# Fitting a minibinder to a charged, partly oily surface of NrdH-redoxin

A protein surface that mixes exposed hydrocarbon with positive charge poses two problems at once. A binder has to cover the oily side chains closely enough to exclude water, while offering partners to the lysine and arginines beside them. That was the situation at this site on NrdH-redoxin from Methanomicrobiales, and the candidate was an 87-residue minibinder.

Target sequence: MSQIIIYTMENCPNCNKLKATLEGLDIEYEEKDLETKEAIIDLRVLGCFPQEAPVLRFGRICYESSKIFGEDGTVNHHVIHAISGKVV

Starting binder sequence: NRFMKKKAEALADSLRENPAMTKDEAENVLDAFFRDNREVRDRLLDAISGASAERLRDIIESLLETSVHEPDIFDAVVEAQLEELSN

Computed backbone of the complex, before any changes:
Amino acid sequence: MSQIIIYTMENCPNCNKLKATLEGLDIEYEEKDLETKEAIIDLRVLGCFPQEAPVLRFGRICYESSKIFGEDGTVNHHVIHAISGKVV
Amino acid sequence: NRFMKKKAEALADSLRENPAMTKDEAENVLDAFFRDNREVRDRLLDAISGASAERLRDIIESLLETSVHEPDIFDAVVEAQLEELSN
Repeated sequence: MSQIIIYTMENCPNCNKLKATLEGLDIEYEEKDLETKEAIIDLRVLGCFPQEAPVLRFGRICYESSKIFGEDGTVNHHVIHAISGKVV
Repeated sequence: NRFMKKKAEALADSLRENPAMTKDEAENVLDAFFRDNREVRDRLLDAISGASAERLRDIIESLLETSVHEPDIFDAVVEAQLEELSN
């Protein structure tokens, strides 16, 4: 049972970057389509109102894109550590 | 419905102005918001009986924001919240 869910959409370079980063670190995740009502309802139960993809969910914690990515456009290493304990 | 949206916004504003809201105060906001839907209100009040004031505040804030911005999924969000609380 994965505690990590990512919410993505089509034609989303940052979504692809996040998936590549997680897979490269051997971090398991479930992917859901952000444009579905199911995904939006999930996020509203968590109090999460994202304006763009991707969104990373760890248990009850919601990371919007501005927190997932640093200013250099790479995945923030603090987020990776928080969800996996891994150091990058 | 701009009248209902305006009412929900006023309740959301009062919630934000009271960050140290007690559980009783939070339940009063929930009662005021769901006054015309007592069945949903009573189900929510029962489901949150063991929840912390902080958790209840977060739930109410999310429901108010959803009712304002996404009224078409609001009923589904309420049902999902009730299901999550029962587990």

All structures and binding effects described here came from computation, not experiment.

The target presented K37, I40, I41, R44, V45 and L46 on helical structure, and G47, F49 and R60 on loops. The binder faced them with helix 4, helix 5 and the connecting loop. A script chose replacements in the binder, and each trial was compared with the reference, the best design up to that point. At first this was the starting design.

## Helices 4 and 5 and their connecting loop

Trial 1 combined E70G, I73A and E84M. The binder's loop residue E70 had formed a salt bridge with the target's R44. On helix 5, I73 had packed against the target's K37, I40 and I41, while E84 had rested on V45 and paired with R60. The combination was predicted to diminish binding, and the variant had no reliable docked position. Acidic partners and hydrophobic bulk had gone together, so their separate costs were unknown.

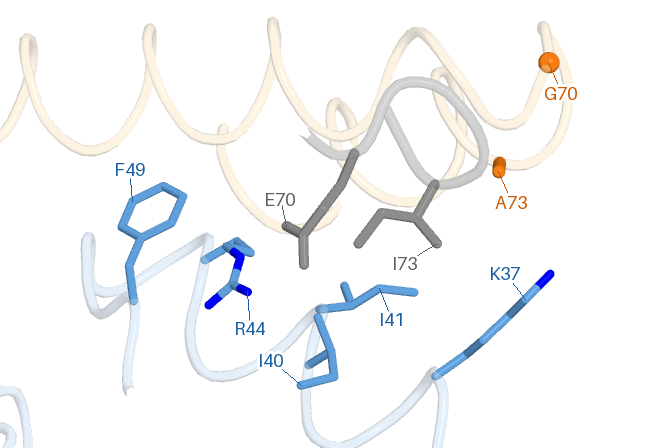
I73A and E70G overlaid on the reference pose near target K37, I40, I41, R44 and F49, with old side chains gray, new ones orange and target residues blue. These views use one predicted model apiece and draw its polar contacts as dashes; the text follows the consensus of the predictions, so the two can differ.

Trial 2 made the single replacement S62L on helix 4, where the serine had hydrogen-bonded to the backbone of the target's R44. It was computed to be unfavorable, and the binding arrangement became uncertain. Leucine has no hydroxyl and needs much more room, so a small polar side chain probably suited this close approach to the target's main chain.

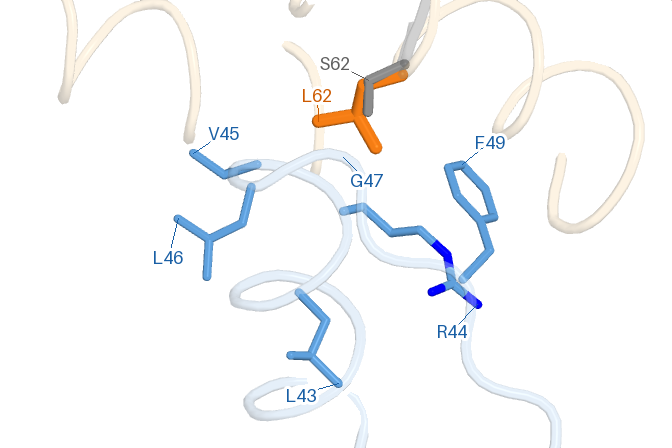
S62L overlaid on the reference pose, beside target R44, G47 and F49.

Trial 3 brought together T66V, E70R and A76N. T66, on helix 4, had only grazed the target's R44 and F49, E70 had paired with R44, and A76, on helix 5, had lain against I41. This variant came out behind in the prediction and could not be placed with confidence. Facing R44 with another arginine was a plausible cause, although the accompanying replacements prevented a firm assignment.

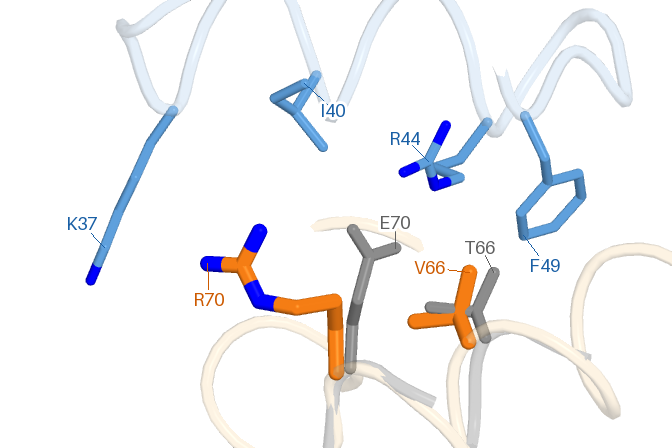
E70R and T66V overlaid on the reference pose, near target K37, I40, R44 and F49.

In trial 4, T66Y replaced the threonine at the edge of the target's R44 and F49, and E84R replaced the glutamate that met V45 and R60. The pair was expected to hurt binding, and no dependable complex emerged. The tyrosine ring may have been too large for the gap, the new arginine may have repelled R60, or both.

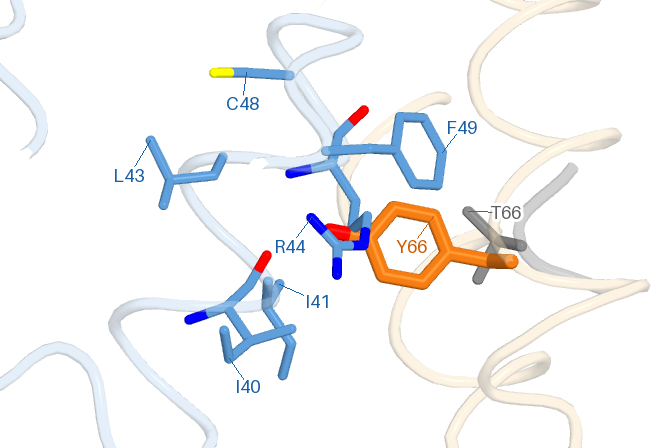
T66Y overlaid on the reference pose, with target residues including I40, R44 and F49.

Trial 5 comprised E65D, E70N and E84L. E65, on helix 4, had packed against the target's F49, while E70 and E84 had paired with R44 and R60 respectively. The prediction put this design behind the reference, with its docking unresolved. Neither asparagine nor leucine can form a salt bridge, and aspartate offers an aromatic ring less hydrocarbon than glutamate does. Any of these losses could have contributed.

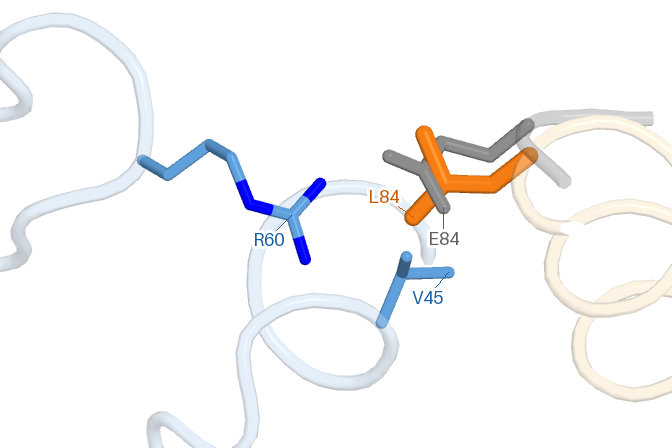
E84L with target V45 and R60.

## Helix 5 opposite the target's I41

Trial 6 tested A76M alone, at the alanine that touched the target's I41. Predicted binding was essentially unchanged, and the reference was retained. The methionine also packed on I41 but found no new partner. The position evidently had room for a long, flexible side chain, though extra hydrocarbon alone seemed to add little.

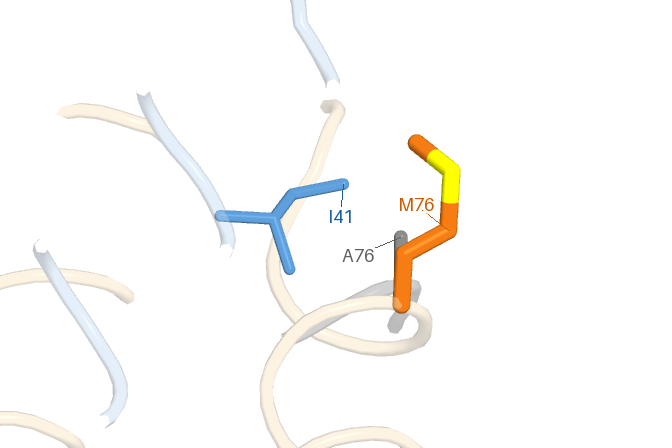
A76M beside target I41.

Next door, trial 7 introduced V77I, where the valine had packed against the target's I41 and R44. This was predicted to diminish binding, and the model no longer settled on a trustworthy pose. Isoleucine is only one carbon larger, which suggested that valine already filled the available space. Adjacent positions on a helix point in different directions, so the room at 76 need not have extended to 77.

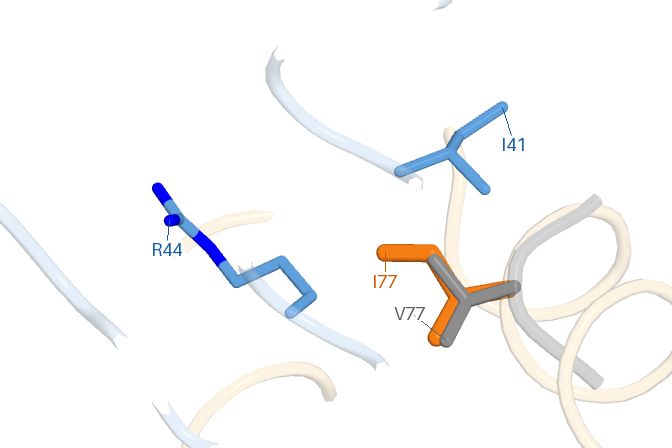
V77I with target I41 and R44.

## Positions around the target's R44, V45 and R60

Trial 8 paired R55E with S62T on helix 4. R55 had sat close to the like charge of the target's R60, and S62 had bonded to the R44 backbone. The result was computed to be unfavorable, with no well-defined placement of the binder. Charge reversal should in principle have relieved a repulsion, so suspicion fell on threonine, whose extra methyl could crowd the hydrogen bond. Neither replacement was tested alone, however.

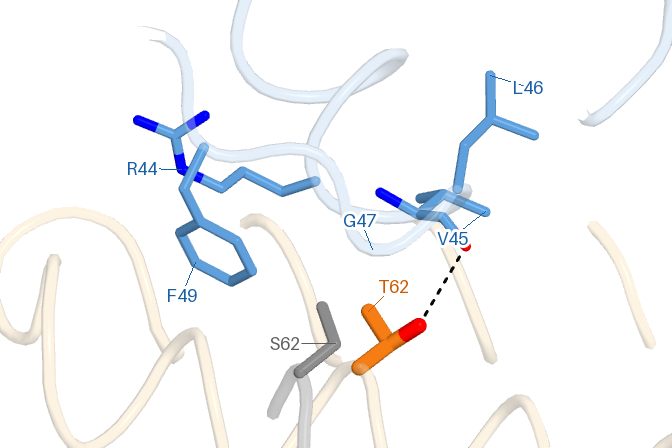
S62T near target R44, V45, L46, G47 and F49.

Trial 9 made R55K, E70D and D72L. R55 had been near the target's R60, E70 had bridged to R44, and D72, on helix 5, had brushed K37. Together the replacements were expected to hurt, and the modelled complex was unreliable. An aspartate at 70 might have been too short to reach R44, and leucine at 72 removed a negative charge near a lysine. Both explanations remained conjectures.

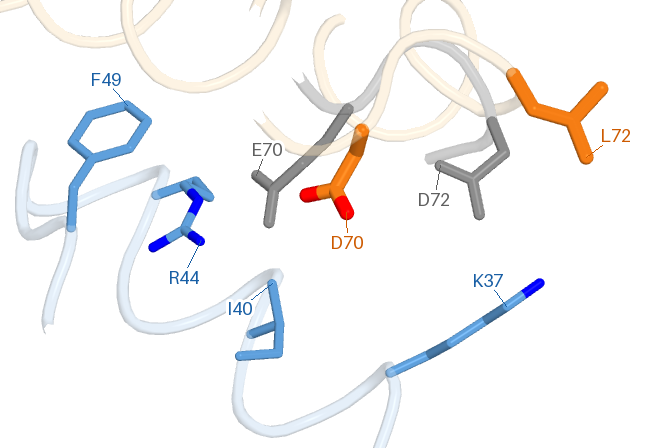
E70D and D72L overlaid on the reference pose, near target K37, I40, R44 and F49.

Trial 10 combined T66A and A76S, altering the threonine that skimmed the target's R44 and F49 and the alanine against I41. It came out behind in the prediction and yielded no convincing pose. Alanine offers less surface for packing, and serine would put a hydroxyl beside an oily side chain, so either could have loosened the fit.

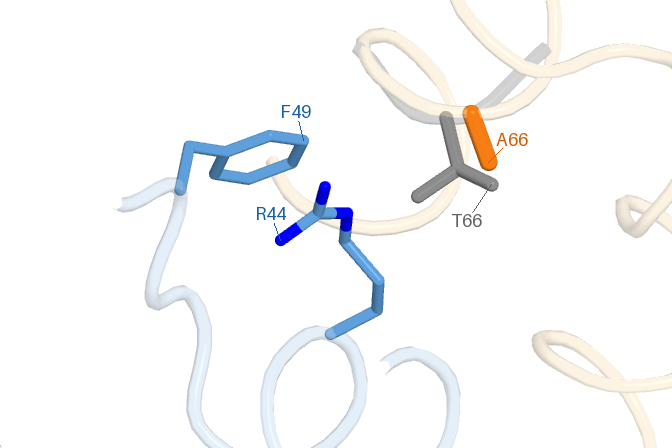
T66A overlaid on the reference pose, beside target R44 and F49.

In trial 11, I73A and Q81Y both fell on helix 5. I73 had covered the target's K37, I40 and I41, whereas Q81 had made only marginal contact with V45. Binding was predicted to diminish, and the binder's position was left in doubt. I73A had now appeared in two unfavorable combinations, consistent with a need for bulk there, though the tyrosine could have carried its own cost.

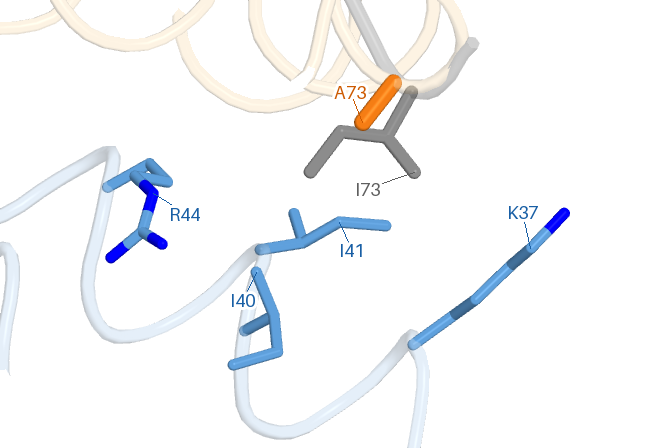
I73A overlaid on the reference pose, opposite target K37, I40, I41 and R44.

Trial 12 introduced S62A, T66A and Q81E. The serine had bonded to the target's R44 backbone, the threonine had lightly touched R44 and F49, and the glutamine had just reached V45. The set was computed to be unfavorable, without a credible docking geometry. Alanine could hardly have crowded position 62, so the missing hydroxyl was a reasonable suspect, though the other replacements may also have mattered.

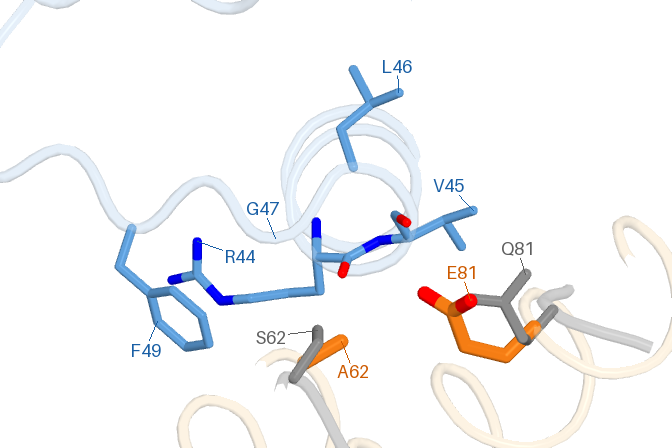
S62A and Q81E overlaid on the reference pose, near target R44, V45 and F49.

Trial 13 joined V77I, at the valine against the target's I41 and R44, with E84L, at the glutamate against V45 and R60. These were expected to hurt binding, and no firm pose was found. V77I had already been unfavorable alone, so the result said little about leucine at 84.

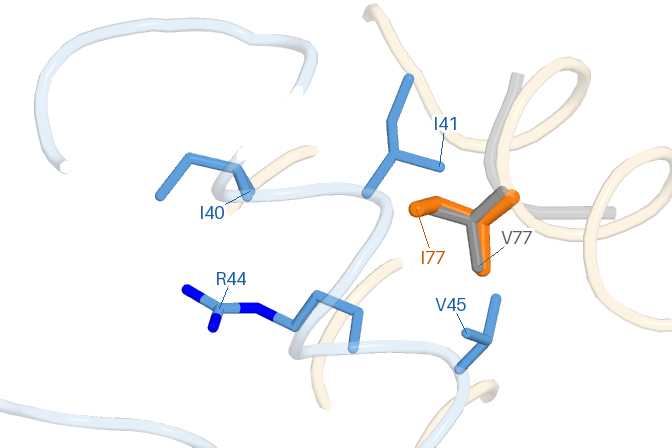
V77I among target I40, I41, R44 and V45.

## The span from the target's F49 to K37

Trial 14 made T66V by itself, at the threonine in glancing contact with the target's R44 and F49. It was predicted to boost binding greatly, and the variant became the reference. V66 packed against both residues, while the binder's S62 gained contact with F49 and its Q81 settled onto V45.

Valine has nearly the shape of threonine, with a methyl in place of the hydroxyl. That probably suited a space bordered by a phenyl ring and the hydrocarbon stem of an arginine. The same replacement had been present in trial 3, where E70R, A76N or both apparently outweighed it.

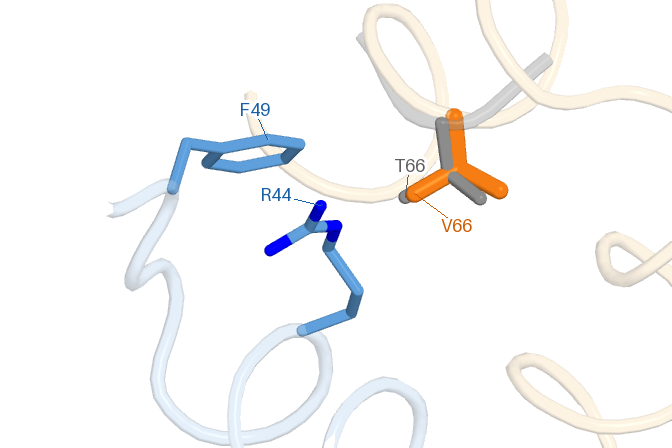
T66V with target R44 and F49.

Trial 15 added D58K and E84D to the new reference. D58, on helix 4, had no persistent target contact, and E84 had packed on the target's V45 and paired with R60. The variant came out ahead in the prediction, and both replacements were carried forward. K58 grazed the target's L46, D84 kept the packing and the salt bridge, and the binder's Q81 lost its packing on V45. The shorter acid evidently still reached R60, but the contacts did not explain the gain or show which replacement supplied it.

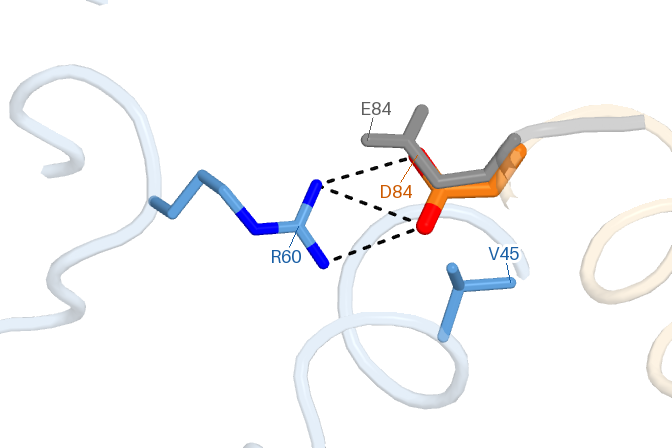
E84D with target V45 and R60.

Trial 16 combined A20G in a loop, A26L in helix 2 and A76E in helix 5. Of these alanines, only A76 had steadily touched the target, at I41. The set was computed to be favorable and became the reference. E76 kept the I41 contact, packed on the target's K37 and formed a salt bridge with it, while G20 and L26 made no lasting contact.

Glutamate can lay its stem on a hydrophobic neighbor and present its charge beyond, which methionine could not do in trial 6. That made A76E the likeliest contributor, although the other replacements might have acted through the binder's fold.

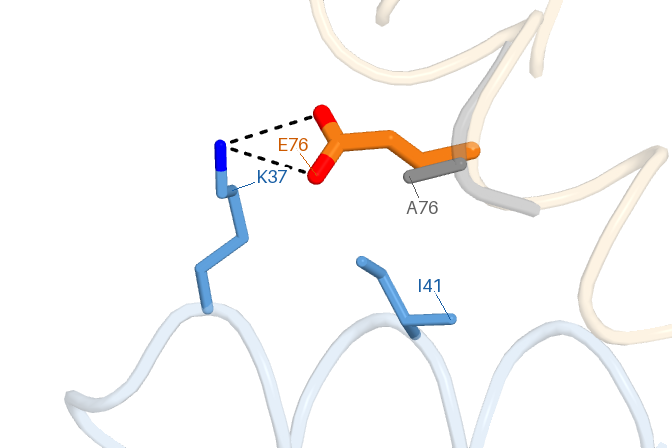
A76E with target K37 and I41.

Trial 17 tested S62P, where the serine had bonded to the target's R44 backbone and now also packed on F49. The replacement was predicted to diminish binding and was not kept. P62 packed against the target's G47 and F49, but the hydrogen bond was gone. Its loss probably mattered, and proline may also have strained helix 4.

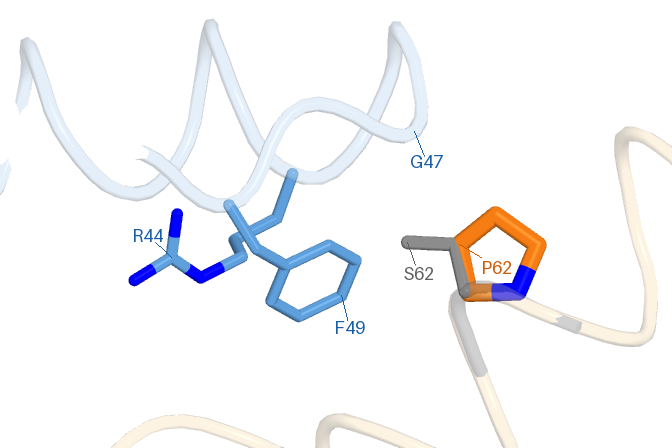
S62P with target R44, G47 and F49.

## The assembled interface

The best design overall came from trial 16 and carried A20G, A26L, D58K, T66V, A76E and E84D.

Final binder sequence: NRFMKKKAEALADSLRENPGMTKDELENVLDAFFRDNREVRDRLLDAISGASAERLRKIIESLLEVSVHEPDIFDEVVEAQLEDLSN

It came out far ahead of the start in the prediction, with a confidently modelled interface. In that model, the binder's K58 packed on the target's G47, and I73 packed on K37 but no longer on I40 or I41. The binder's R55 remained near the like charge of the target's R60.

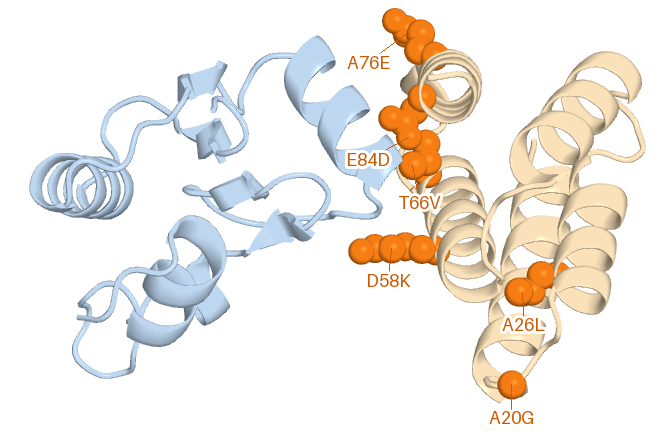
The final complex, with the target pale blue, the binder pale orange and side chains that differ from the start as orange spheres.

## What this target wants from a binder

The predictions favored compact hydrophobic side chains around the target's R44: valine at binder position 66, against R44 and F49, and valine at 77, against I41 and R44. They also favored serine at 62 for its bond to the target backbone, since every variant that replaced it fell behind. The binder's E65 and I73 supplied further packing, though they were only ever altered alongside other positions.

Around this core, the preferred design matched the target's positive charges with acids: E70 for R44, E76 for K37 and D84 for R60. That evidence came from combined replacements and was correspondingly less direct. The predictions argued most clearly against enlarging V77 or putting leucine or proline at 62, and more tentatively against shrinking 66 or 73 and against removing or reversing the charges at 70 and 84.